The target was phosphoenolpyruvate--glycerone phosphotransferase from Clostridium.

Target sequence: MISLVLLSHSKKLVQGLKELIMQMTPEIDLYMVGGTADGGIGSDYDETLKVLKEAYREEGVIVLFDLGSTYMTVDMVMDEIEEERKNKIKIIDAALVEGGVTAAVAISSGSDLETIEETLKPLKLGKI

Starting minibinder: SKRKRERRERLQELGQILIQLLREHNEAEEEEDDEEREEMKRVIEEQIAEVFREIFRVAAEEAQ

In silico complex, binder last:
Amino acid sequence: MISLVLLSHSKKLVQGLKELIMQMTPEIDLYMVGGTADGGIGSDYDETLKVLKEAYREEGVIVLFDLGSTYMTVDMVMDEIEEERKNKIKIIDAALVEGGVTAAVAISSGSDLETIEETLKPLKLGKI
Amino acid sequence: SKRKRERRERLQELGQILIQLLREHNEAEEEEDDEEREEMKRVIEEQIAEVFREIFRVAAEEAQ
């Protein structure tokens, strides 16, 4: 099963999005990172790296993020990922809430990684 | 609960409609006629917006 990773500057934001998604698709492998280690607003490089490694699947990983600065953190984290795994991790510039719901439904329906990327194209926001 | 299960079933149905509309939007991008392409996209985008509004409305319903 493809896993879904949600990244945000806010822990409460990703927790709320997780609650919405789990109402629809409780069976998916959902991971989240929100805020700093001390509970503040911001990014957490170490936690993001840890979560990406835990979320890794040969089927693939979909990564969604709230803002461009969160993308910068995960882009840096990707430098620590084994080269052969990088093409299985898709960091997608889609609206976080709409994209999260869409990705979750597609994963639960058995869509493959490339199909999910295609499905998310209309939800692109240009955050990068 | 029965109410929670019914809400989840409705959300899942709406999710499948959403996926289909997004596929149709991608298919519309392949239309060669600029005017027809933009009109097809506009209609589908309104339908997508309606489906998201319904998803969020259903998810916001209270248990009681």

All structures and effects on binding described here were computational predictions, not measurements.

## Mutant 1

R8M+I19L+H25Y improved the modelled interface and became the running best. All three swaps, in the binder's first helix, kept their target partners: Met8 lay against Pro26, Leu19 against Val105 and Ala106, and Tyr25 against Pro122. Less polar side chains may have suited the two prolines, but no swap could be credited individually.

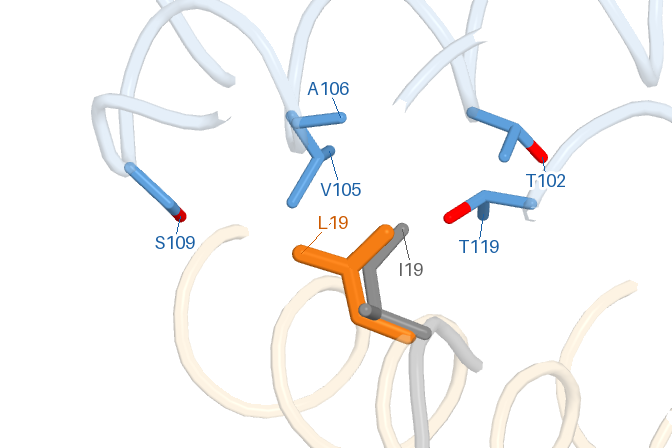
I19L, with the old side chain in gray, the new in orange, and target residues including Val105 and Ala106 in blue. Here and below, any dashes link polar atoms that lie close in one sampled model; a bond that most other predictions lack is treated as absent in the text.

## Mutant 2

L19H underperformed the running best by a wide margin in silico. Leucine had covered the target's Val105 and Ala106, whereas histidine left no reliable pose. A rigid, polar ring probably fitted poorly against these small hydrocarbon side chains.

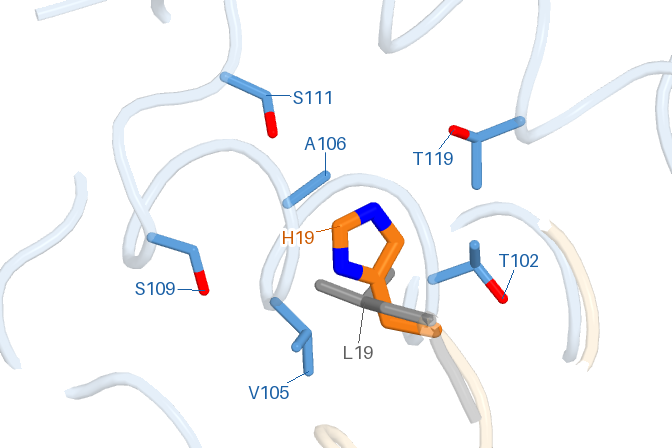
L19H beside the target's Val105, Ala106 and Ser109.

## Mutant 3

With Q16F+F52Y, the modelled interface deteriorated sharply, and the binder could not be placed with confidence. Phenylalanine could not reproduce the hydrogen bond from Gln16 to the target's Ser109. In the second helix, tyrosine added a hydroxyl where Phe52 had met the target's Glu98, Val101 and Leu123. Either change could have contributed.

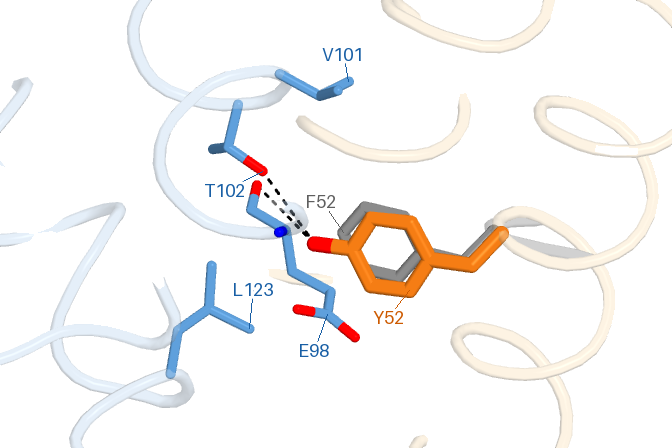
F52Y among the target's Glu98, Val101, Thr102 and Leu123.

## Mutant 4

L18F+F52M+E62Q fell far behind in silico and gave no dependable pose. A ring replaced the leucine touching the target's Thr102, and a flexible chain replaced the binder's Phe52. Since Glu62, in a binder loop, had made no consistent target contact, the other two swaps were the likelier causes.

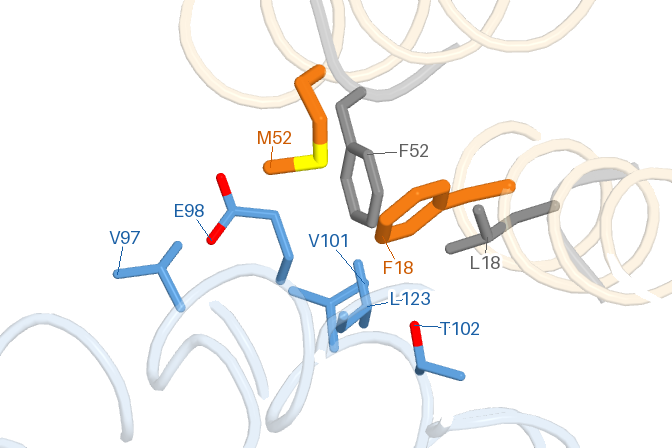
F52M and L18F near the target's Glu98, Val101, Thr102 and Leu123.

## Mutant 5

The modelled interface deteriorated greatly with L19F+Y25W, leaving the pose uncertain. Both swaps enlarged side chains, one facing the target's Val105 and Ala106, the other its Pro122. Together with L19H, this suggested little room for a ring at position 19, although the tryptophan might also have been costly.

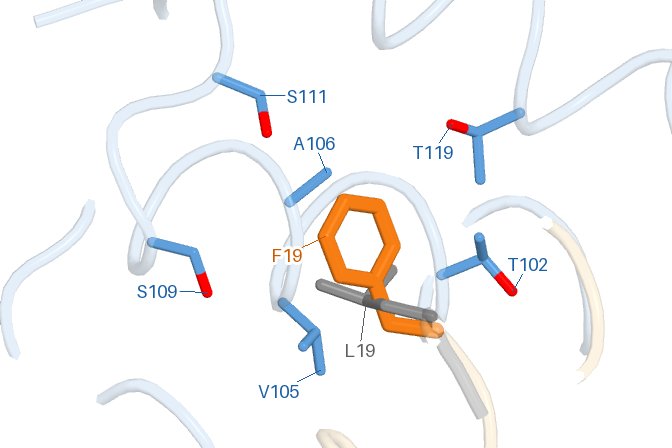
L19F facing the target's Thr102, Val105 and Ala106.

## Mutant 6

L11F+I55L performed about level with the running best in silico and was not kept. Phe11 retained the target's Met24 but lost Gln23, while Leu55 only grazed Met24, on which isoleucine had rested. The binder's Phe56 gained contact with Met24 and Val101, but its Gln12 lost a hydrogen bond to the Met24 backbone and its Phe52 left the target's Leu123. Gains and losses apparently cancelled.

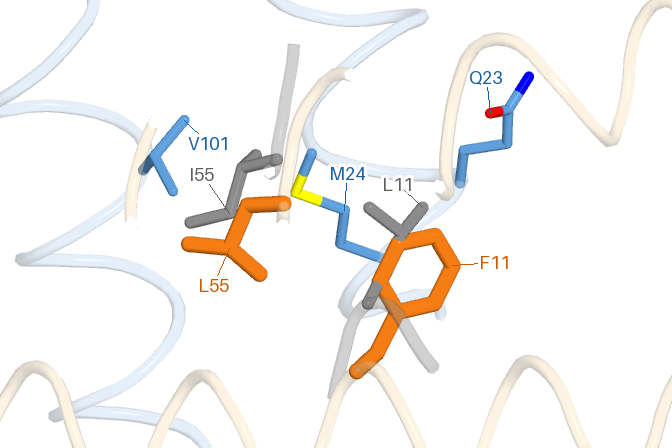
L11F and I55L around the target's Gln23, Met24 and Val101.

## Mutant 7

A59L outperformed the running best in silico and replaced it. Alanine, late in the second helix, had scarcely reached the target's Leu20 and Gln23; leucine packed against both. The binder's Phe56 also picked up the target's Val101 as Phe52 let it go, while Leu11 lost the target's Gln23 and Gln12 its bond to Met24. Filling the gap at position 59 seemed to outweigh those losses.

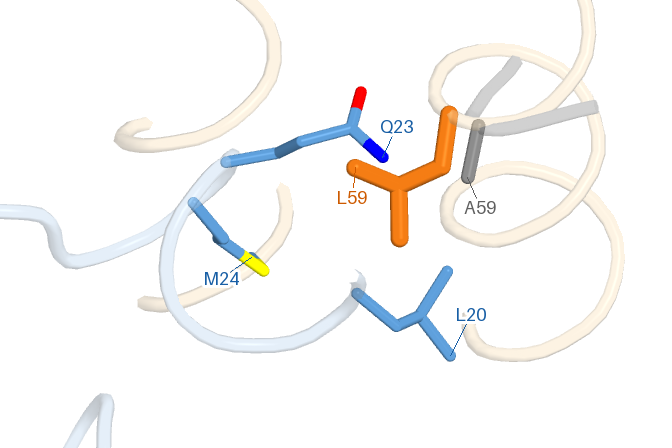
A59L next to the target's Leu20, Gln23 and Met24.

## Mutant 8

L11W caused a large deterioration of the modelled interface. Tryptophan touched the target's Gln23 as well as Met24, where leucine had touched only Met24, but the binder's Arg7 lost a hydrogen bond to Gln23. Phenylalanine had been tolerated here in mutant 6, so the larger indole may have exceeded the available space. The contacts alone hardly explained so steep a decline.

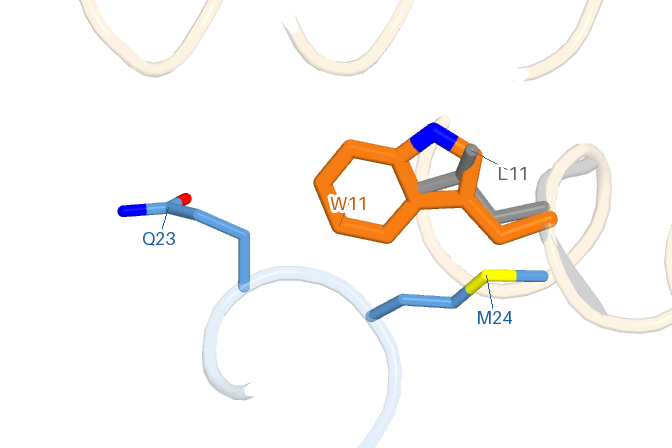
L11W against the target's Gln23 and Met24.

## Mutant 9

L11D+N26F+F52Q underperformed badly in silico, with no convincing pose. Aspartate put a charge where leucine had met the target's Met24, and glutamine removed the ring lying on its Glu98 and Leu123. Phe26 lacked the amide with which asparagine had bonded to the target's Glu118 backbone. Each was a plausible liability.

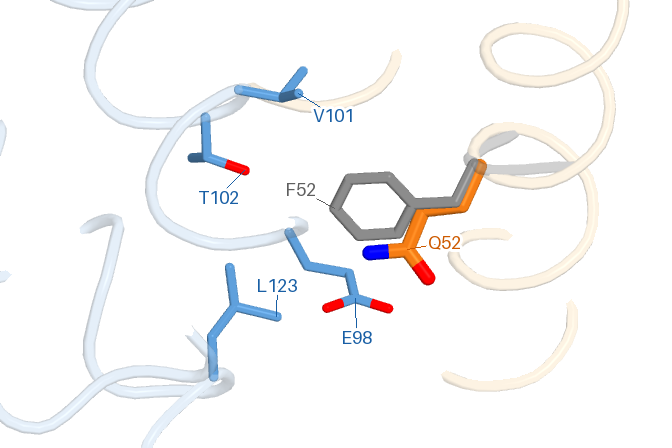
F52Q laid onto the earlier design's pose, near the target's Glu98, Val101 and Leu123.

## Mutant 10

G15I made the modelled interface deteriorate severely. Glycine, in the first helix, had only brushed the target's Met24 and Val105, yet isoleucine yielded no trustworthy pose. Sparse contact need not mean spare room: glycine probably allowed the helix a close approach that a branched side chain blocked.

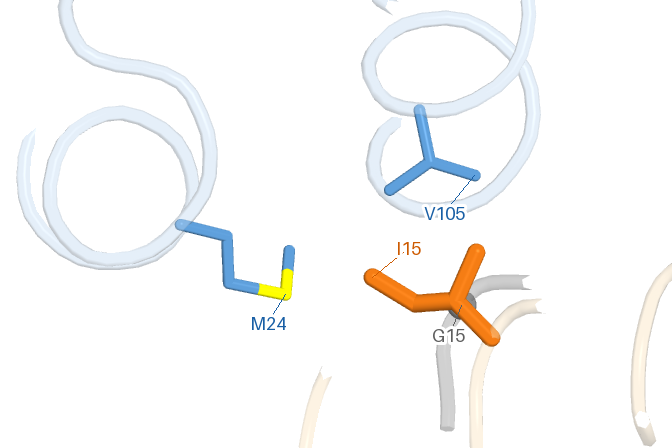
G15I near the target's Met24 and Val105.

## Mutant 11

L18S+F52N+I55F ranked far below the running best in silico, and its placement was unresolved. Small polar residues replaced the hydrophobic ones on the target's Thr102, Glu98 and Leu123, while a ring replaced isoleucine at its Met24. Lost packing and added crowding were both possible explanations.

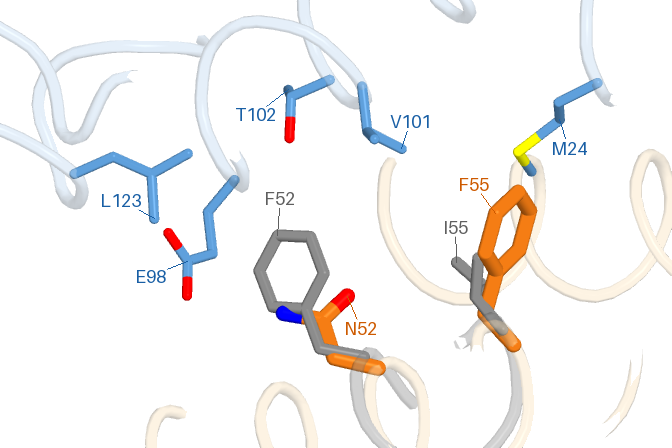
F52N and I55F laid onto the earlier design's pose, with the target's Met24, Glu98 and Leu123.

## Mutant 12

Under L19V+L59A, the modelled interface deteriorated markedly. Valine kept the target's Val105 but not Ala106, and alanine again fell short of its Leu20 and Gln23. The binder's Gln16, Leu18 and Phe52 lost the target's Ser109, Thr102 and Leu123, respectively. New hydrogen bonds from the binder's Arg23 to the target's Ser111 and Thr119, and renewed contact by Leu11 with Gln23, did not compensate. Reversing A59L likely explained part of the decline, and the shorter valine perhaps the rest.

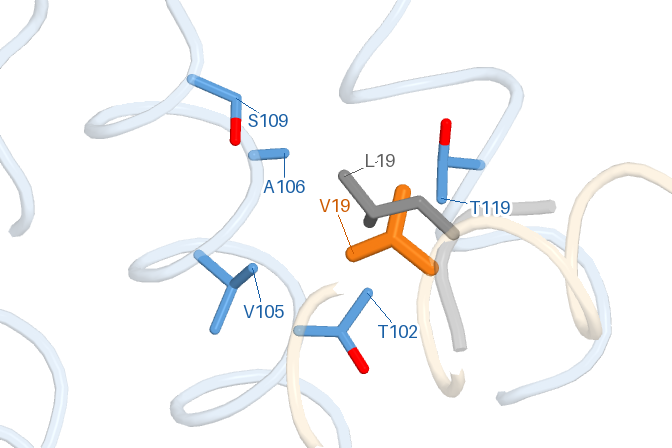
L19V opposite the target's Val105 and Ala106.

## Mutant 13

L22M+L59P underperformed in silico. Methionine, in the first helix, preserved leucine's contacts with the target's Thr102, Thr119, Pro122 and Leu123, whereas proline gave up those with its Leu20 and Gln23. Proline also disrupts helical hydrogen bonding, making it the likelier cause.

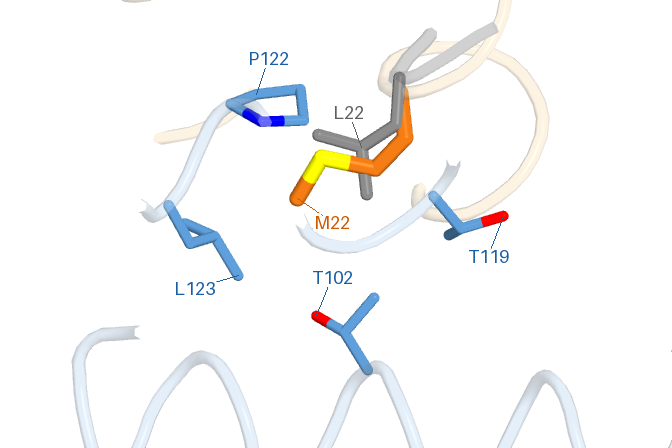
L22M amid the target's Thr102, Thr119, Pro122 and Leu123.

## Mutant 14

With L22M+E45S, the modelled interface improved, giving a new running best. Met22 again kept leucine's target partners, and the binder's Phe52 regained the target's Val101. Neither glutamate nor serine at position 45, in the second helix, touched the target consistently. Flexible methionine may have fitted its site more closely, though a contribution from removing the charge could not be excluded.

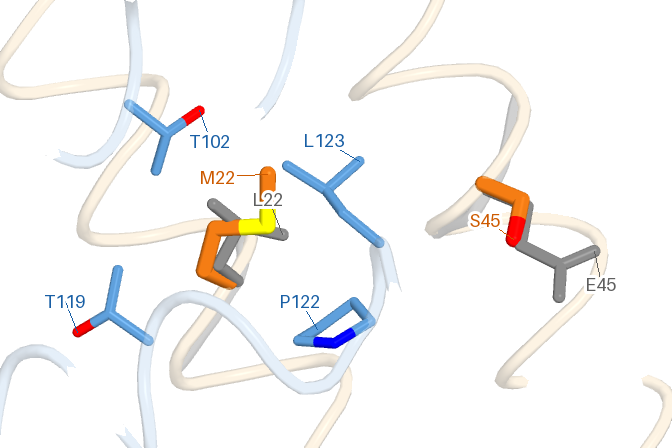
L22M and E45S, with the target's Thr102, Thr119, Pro122 and Leu123.

## Mutant 15

F52L underperformed the running best in silico. Phenylalanine had spanned the target's Glu98, Val101 and Leu123, but leucine reached only Glu98. This single swap suggested that hydrophobicity was not enough and that the ring's breadth mattered.

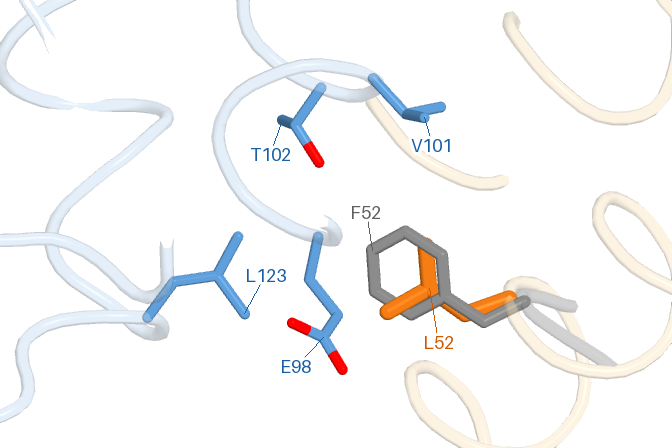
F52L beside the target's Glu98, Val101 and Leu123.

## Mutant 16

The modelled interface deteriorated heavily with L18F+N26S+F56I, and no credible pose emerged. Phe18 again added bulk at the target's Thr102. Serine was probably too short to match asparagine's bond to the target's Glu118 backbone and its packing on Glu118 and Pro122. Isoleucine removed the ring covering the target's Leu20, Val97 and Val101. The effects could not be separated.

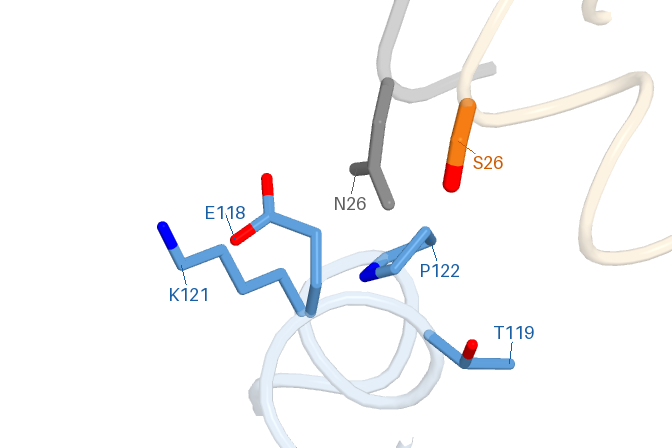
N26S near the target's Glu118 and Pro122.

## Mutant 17

F52Y+F56Y lagged behind the running best in silico. Tyr52 formed hydrogen bonds to the target's Thr102 and Glu98 backbone, keeping Leu123 but losing Val101. Tyr56 only skimmed the target's Leu20, Val97 and Glu98, where phenylalanine had packed against Leu20, Val97 and Val101. The new bonds apparently did not repay the lost hydrophobic contact.

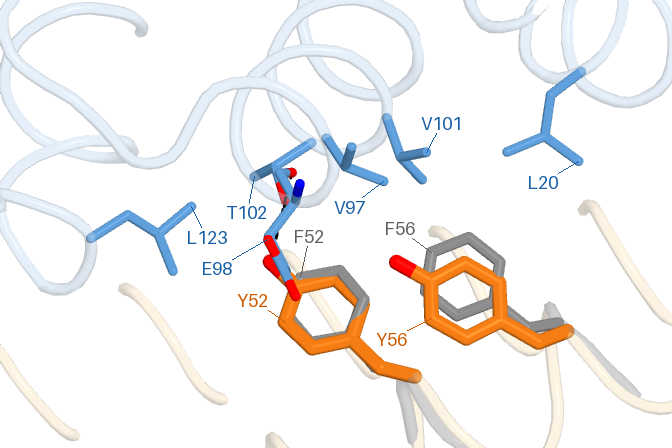
F52Y and F56Y with the target's Leu20, Val97, Glu98, Val101 and Thr102.

## The final design

Mutant 14 was the overall best, carrying R8M+I19L+L22M+H25Y+E45S+A59L. It far outperformed the starting design in silico, and its interface was predicted with confidence.

Final sequence: SKRKRERMERLQELGQILLQLMREYNEAEEEEDDEEREEMKRVISEQIAEVFREIFRVLAEEAQ

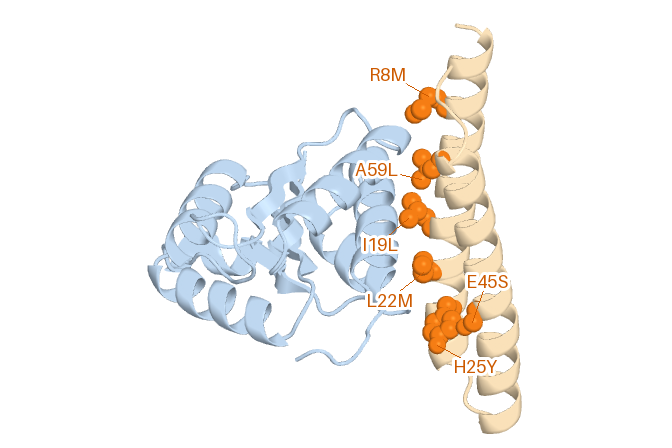
The final complex, with the target in pale blue, the binder in pale orange and side chains that differ from the start as orange spheres.

The predictions favored closely fitted hydrophobic side chains on both binder helices. In the first, Leu11 met the target's Met24, Leu18 its Thr102, Leu19 its Val105 and Ala106, and Met22 its Thr102, Thr119, Pro122 and Leu123. Met8 and Tyr25 covered the target's Pro26 and Pro122. The binder's Gln16 and Asn26 supplied hydrogen bonds to the target's Ser109 and Glu118 backbone, though neither was tested alone.

In the second helix, the predictions favored phenylalanines at 52 and 56, spanning the target's Leu20, Val97, Glu98, Val101 and Leu123. Beside them, Ile55 rested on the target's Met24, and position 59 needed a leucine's reach to meet its Leu20 and Gln23.

Single swaps argued against tryptophan at 11, a bulky replacement for Gly15, histidine at 19 and a smaller leucine at 52. Combined swaps argued more tentatively against phenylalanine at 18 or 19, valine at 19, proline at 59, and polar groups at 52 and 56, even where these added hydrogen bonds.